Designing a minibinder against a bacterial metallophosphoesterase

The target was a bacterial metallophosphoesterase, or possibly one domain of it: MTGSNGVEVGVLNIMGTVFMHPTLDCPFRCVDDVLTRKPETLKVILVDFHAEATSEKVAMGWYLDGRVSGVVGTHTHVPTADERVLPKGTAHISDVGMTGCYNSVIGVETSGILKRFVDRVPERMEPASGPGSVCGVVIDVDETSGLSRSIERVRVDEN

The starting binder had 87 residues: MKELLFKLIKIIARFLVKIIKKKESNIYEVFILTPDDTYMFFFSDDEEALEELKKKLKKEYKDEKNKASINFKKSSRYILIFEVLLQ

The site was a largely hydrophobic stretch of target sheet, bordered by loops. The binder's first strand paired through its backbone with target V137, I139 and V141, while its helix lay across target V134, V138, V154 and V156. Its remaining strands covered the region around target V9, V11, L46 and D48. Every structure and binding effect described here was computed, and none was measured.

1. Our first mutant was T34->K, where the binder's first strand ended and the threonine hydrogen-bonded to target E143. The predicted outcome was a greatly destabilized complex, with no reliable placement of the binder. A lysine near a glutamate looks attractive, but this spot may have needed threonine's short, strand-favoring side chain.

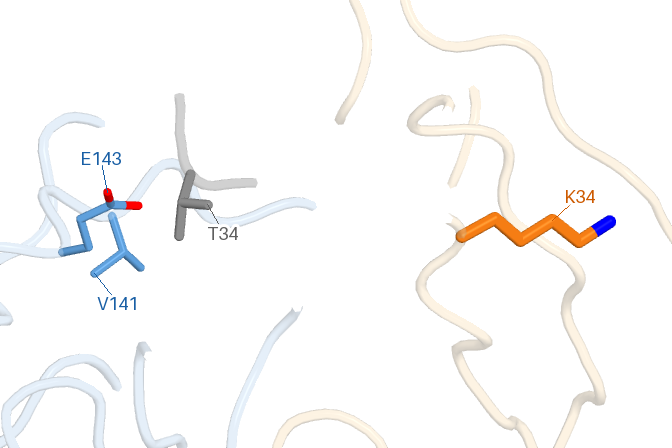
T34->K on the earlier pose near target V141 and E143, with the old side chain gray, the new one orange and target residues blue. Each close-up shows one of several predicted models, with close polar atoms joined by dashes; the text counts only contacts that most of the models share.

2. This mutant combined L5->Y in the helix with R77->L in the fourth strand. L5 had touched target V138, while R77 had formed a salt bridge with target D48 and a hydrogen bond to H50. Predicted binding was severely impaired, and the binder's position became uncertain. Either added bulk or the lost charge pair could have been responsible.

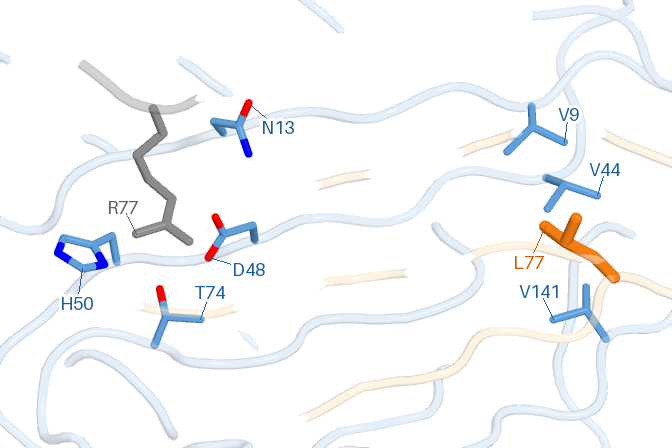
R77->L on the earlier pose, near target D48, H50 and T74.

3. Next came F31->M and I81->V. F31, in the pairing strand, had rested on target V138, and I81, in the fourth strand, on target M1. If tested, this mutant should fall far behind the working design. No trustworthy pose emerged. Both swaps trimmed hydrophobic side chains, perhaps loosening the interface or the binder's own core.

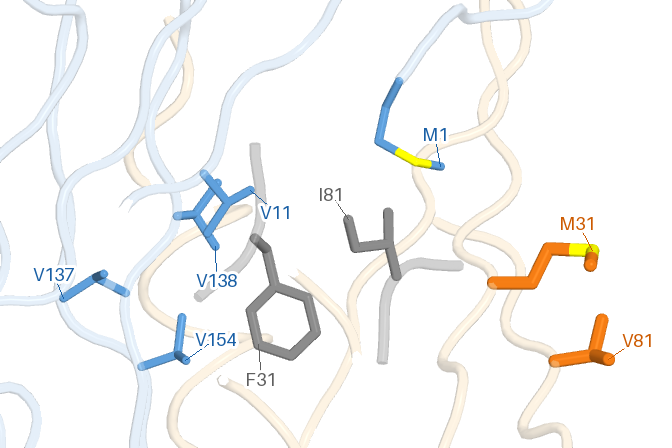
F31->M and I81->V on the earlier pose, near target M1, V11 and V138.

4. We then paired A13->I with E29->H. The helix alanine had sat against target V134 and V156, and the first-strand glutamate had hydrogen-bonded to target T99. The computed outcome was strong destabilization, without a dependable binding arrangement. Isoleucine may have been too large for alanine's space, although the histidine could also have contributed.

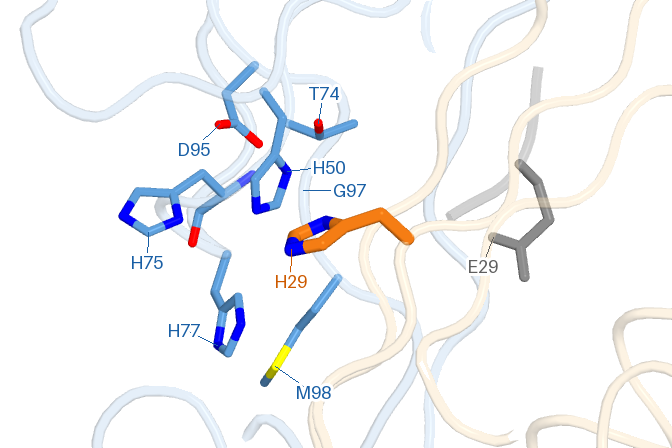
E29->H on the earlier pose, near target T74, H77 and M98.

5. The swap V17->I changed a helix residue that touched target G132 and E158. Binding was predicted to improve, and this became the working design. Isoleucine kept both neighbors and also reached target V134, so its extra carbon probably filled a small hydrophobic gap. Elsewhere, binder I27 gained a backbone hydrogen bond to target T99, while R77 let go of target D48 and H50.

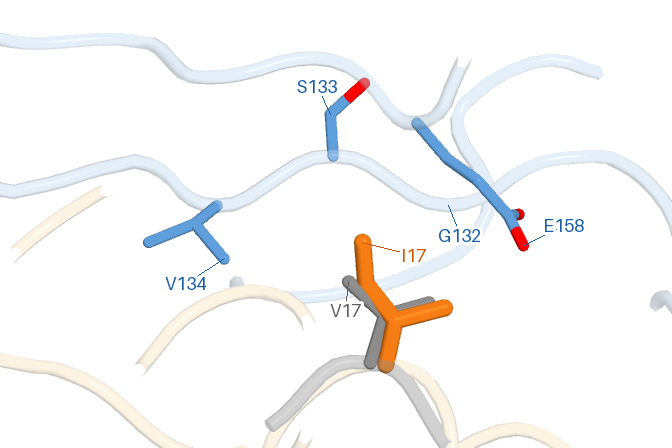
V17->I beside target G132, V134 and E158.

6. F6->N and L16->F both lay in the helix, where F6 had contacted target V154 and L16 target V134. This mutant was expected to trail the working design by a wide margin, and its pose was unresolved. One swap put a polar group against a valine and the other added a rigid ring, so either might have unsettled the helix.

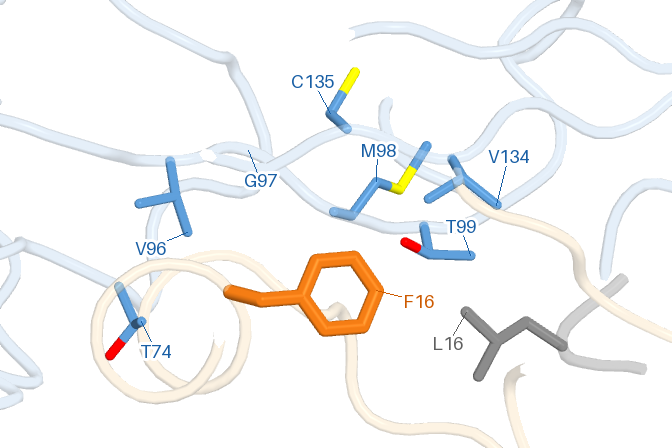
L16->F on the earlier pose, near target T99, V134 and C135.

7. L16->F was then made alone, again replacing the leucine against target V134. The modelled complex was greatly destabilized. The ring met target T99 instead of V134, and binder I27 lost a backbone hydrogen bond to T99. Phenylalanine apparently did not fit the leucine's niche. It could have accounted for the previous result by itself, leaving the effect of F6->N unknown.

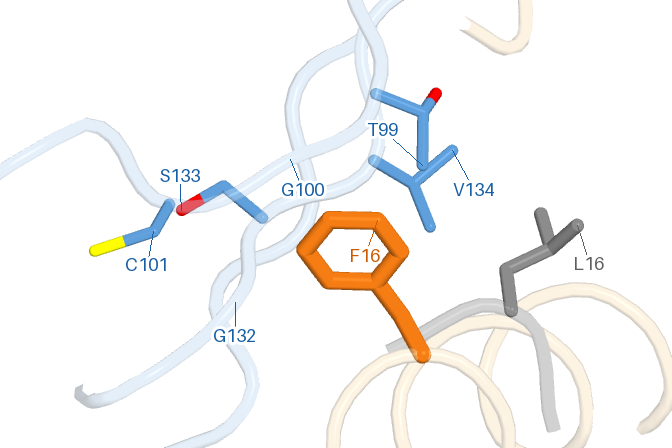
L16->F beside target T99, G100 and V134.

8. The next mutant carried I20->Y and P35->G. I20, late in the helix, had touched target T99 and G100, and P35, in a loop, had touched target E143. Predicted binding improved, and both swaps were carried forward. Tyrosine extended to target C101, glycine made a backbone hydrogen bond to E143, and binder D36 no longer sat near that glutamate's like charge. Broader coverage, a freer backbone or less repulsion could each have helped.

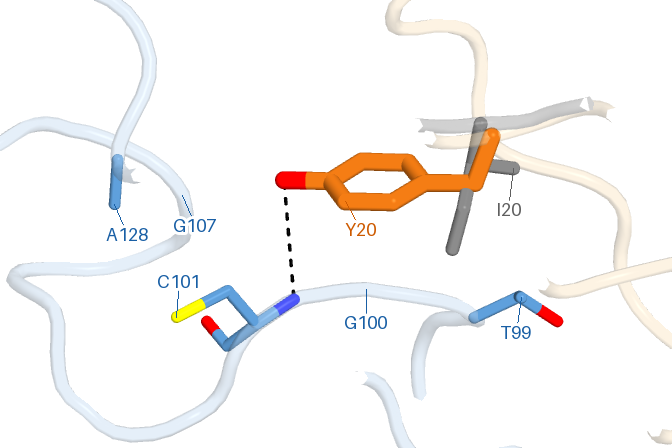
I20->Y beside target T99, G100 and C101.

9. Y28->N came with K73->L. The first-strand tyrosine had lain against target T74, H77, V96 and G97, hydrogen-bonding to H77 and the H75 backbone. The third-strand lysine had bonded to the backbone of target T2. This mutant was predicted to finish ahead, and it became the working design. Asparagine kept T74 and hydrogen-bonded to the G97 backbone, leucine met target N13, and the helix gained contacts with target S150, V138 and V154. The binder may have seated more comfortably, though neither swap could be credited alone.

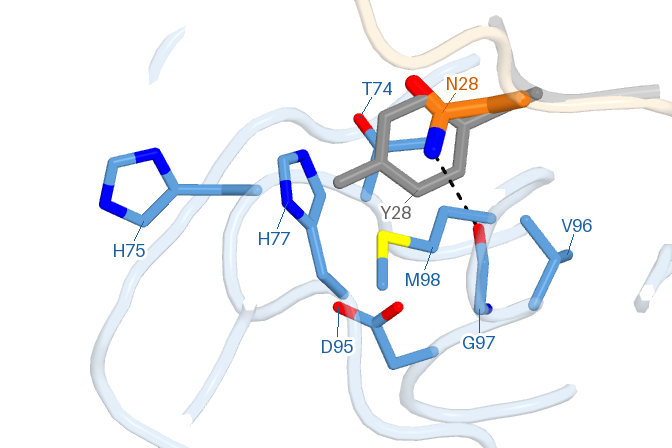
Y28->N among target T74, H77, V96 and G97.

10. D37->R reversed a charge in the second strand, at a residue with no persistent target contact in the working design. The predicted outcome was a far less stable complex in a different pose. Arginine found no lasting partner either, so direct contacts did not explain this. The aspartate may have supported the binder's nearby turn.

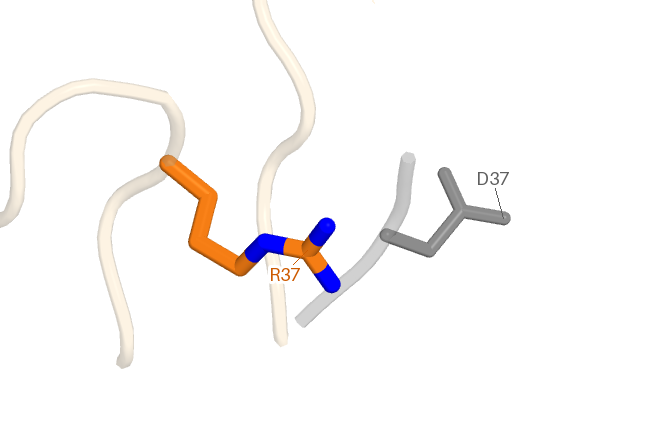
D37->R with the old binder laid onto the new pose and no target residue close enough to draw.

11. K74->S shortened a third-strand residue that only grazed target N13. Binding was predicted to be impaired. Serine touched target M1, while the helix lost its recently gained contacts with target S150, V138 and V154. The local contacts offered no clear reason for the decline.

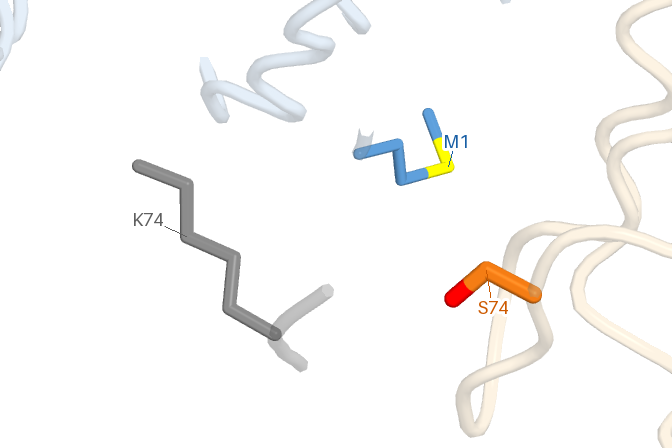
K74->S near target M1, with the old binder laid onto the new pose.

12. We next combined E29->K with F72->N. E29 had hydrogen-bonded to target T99 and touched V134, whereas F72, in the third strand, had no regular target partner. The mutant was expected to land far behind the working design. The pose changed, with lysine at target D48 and T74 and asparagine still uninvolved. The new salt bridge to D48 may have favored a poorer arrangement, or losing phenylalanine may have weakened the binder's fold.

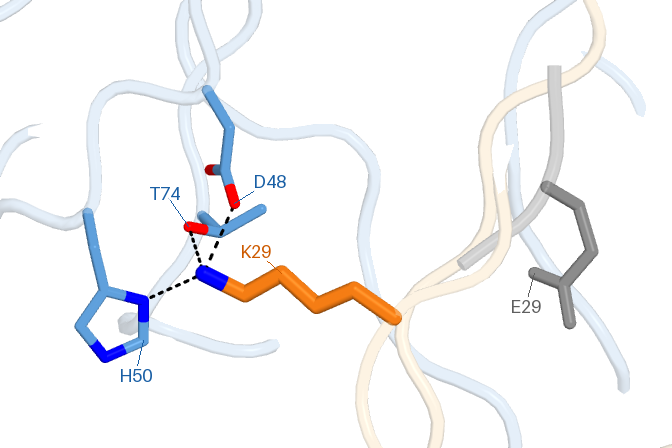
E29->K near target D48, H50 and T74, with the old binder laid onto the new pose.

13. In the mutant with L33->K and Y39->F, the first-strand leucine had covered target V138 and the second-strand tyrosine had touched target V9. The calculation gave a destabilized complex. Phenylalanine added contacts with target G3 and V7. Lysine kept the backbone pairing with target I139 and V141 but lost V138, a plausible cost of putting charge on a hydrophobic patch.

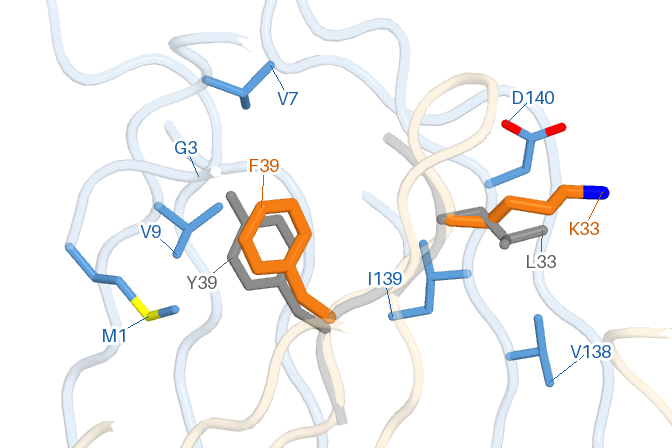
L33->K and Y39->F near target V7, V9, V138 and I139.

14. E29->V replaced the glutamate that bonded to target T99 and touched V134. Predicted binding was essentially preserved, and the working design stayed as it was. Valine only brushed target V134, G136 and V137, suggesting that the side-chain hydrogen bond was dispensable. Helix contacts with target S150 and V138 disappeared here too, so their loss was a weak explanation for other mutants' declines.

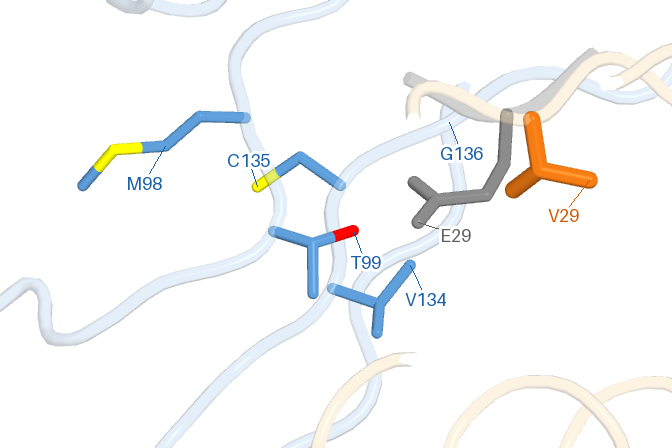
E29->V beside target T99, V134 and G136.

15. I17->L was paired with L33->K. Binder I17 had contacted target G132, V134 and E158, and L33 had covered target V138. If tested, the pair should come out behind the working design. Leucine kept its predecessor's neighbors and added target S133, while lysine again retained only the backbone pairing. That made L33->K the likelier cause, although it was never tried alone.

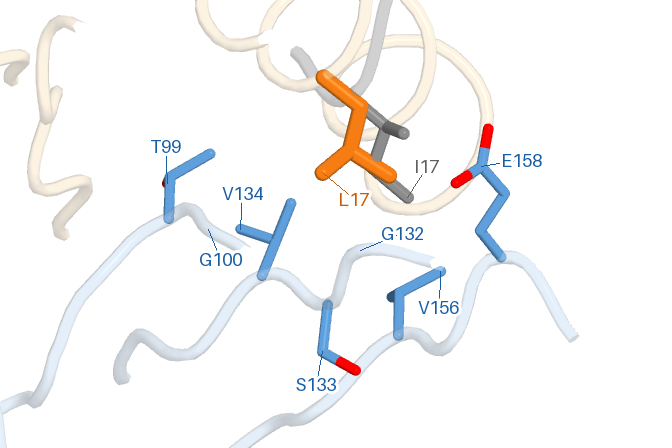
I17->L beside target G132, S133, V134 and E158.

16. V30->I enlarged a pairing-strand residue nestled among target L46, V72 and V137. The predicted outcome was a less stable complex. Isoleucine touched the same residues, which suggested that valine already filled the pocket. The very swap that had helped at binder position 17 probably caused crowding here.

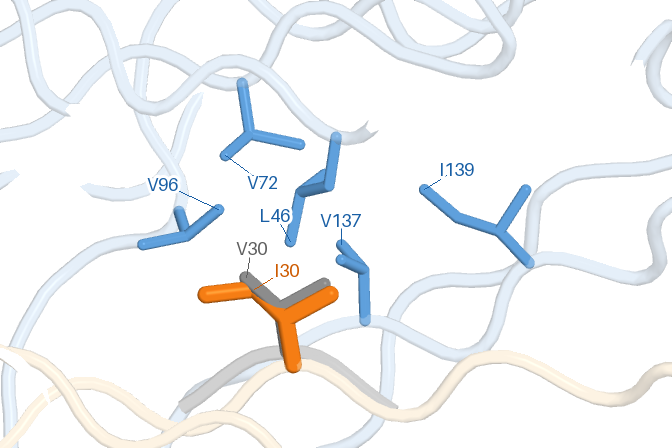
V30->I among target L46, V72 and V137.

17. L33->K was also combined with F41->V. L33 had covered target V138, and the second-strand phenylalanine had spanned target V9, V11 and L46. Computed binding was severely impaired. The pose shifted, valine made no lasting contact, and lysine formed a salt bridge with target D48 while its backbone paired with V137. Since the other L33->K mutants declined less, losing the ring probably helped the strand slip.

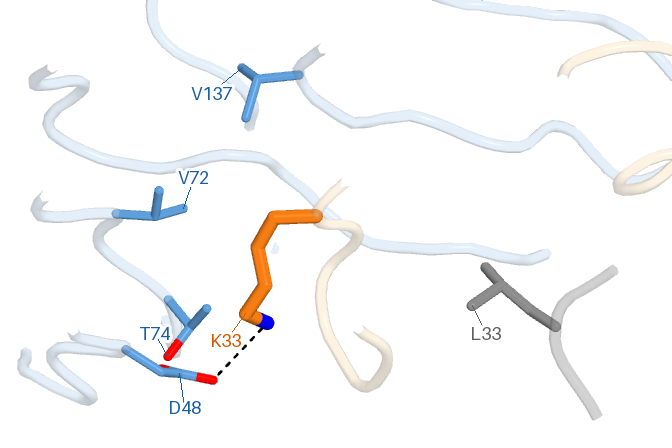
L33->K near target D48, V72 and V137, with the old binder laid onto the new pose.

18. E24->K reversed the charge of a loop residue resting against target P127. This mutant was predicted to lag behind the working design. Lysine still touched P127, so that contact did not account for the difference, and a less favorable charge distribution was only a possibility.

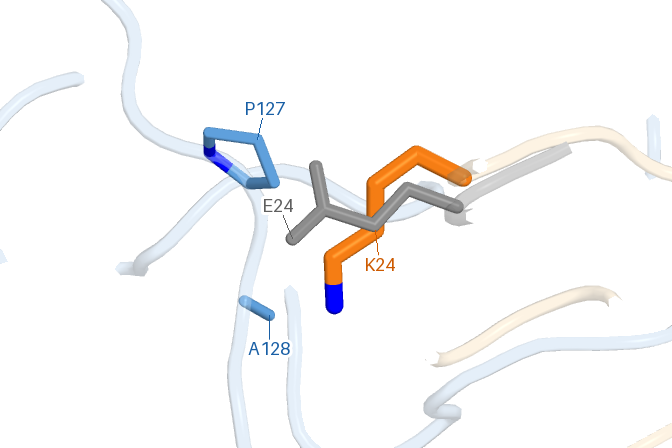
E24->K beside target P127 and A128.

The best design overall came from mutant 9 and carried V17->I, I20->Y, Y28->N, P35->G and K73->L. It was predicted to bind far better than the starting binder, with a confidently modelled interface.

Its sequence was: MKELLFKLIKIIARFLIKIYKKKESNINEVFILTGDDTYMFFFSDDEEALEELKKKLKKEYKDEKNKASINFLKSSRYILIFEVLLQ

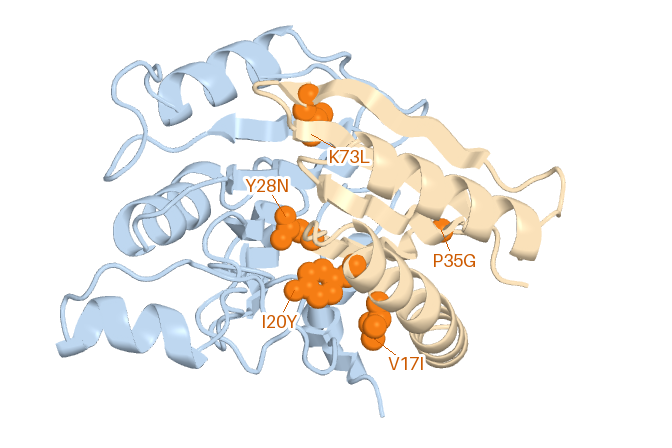
The whole final complex, with the target pale blue, the binder pale orange and side chains that differ from the start shown as orange spheres.

The predictions favored a binder that paired its first strand with target V137, I139 and V141 and surrounded that pairing with closely fitted hydrophobic side chains. Size mattered, with valine preferred at binder position 30, leucine at 16 and isoleucine at 17. Paired swaps gave weaker support for keeping alanine at 13, phenylalanine at 31 and 41, and leucine at 33.

At the edges, the models favored threonine at binder position 34, along with two pairs of changes: tyrosine at 20 with glycine at 35, and asparagine at 28 with leucine at 73. Position 29 accepted either glutamate or valine. The predictions argued against extra bulk at 16 or 30, shortening binder K74, and new positive charges, which fared worse alone at 24, 34 and 37 and in pairs at 29 and 33. On this target, a well-fitted side chain appeared to be worth more than a new salt bridge.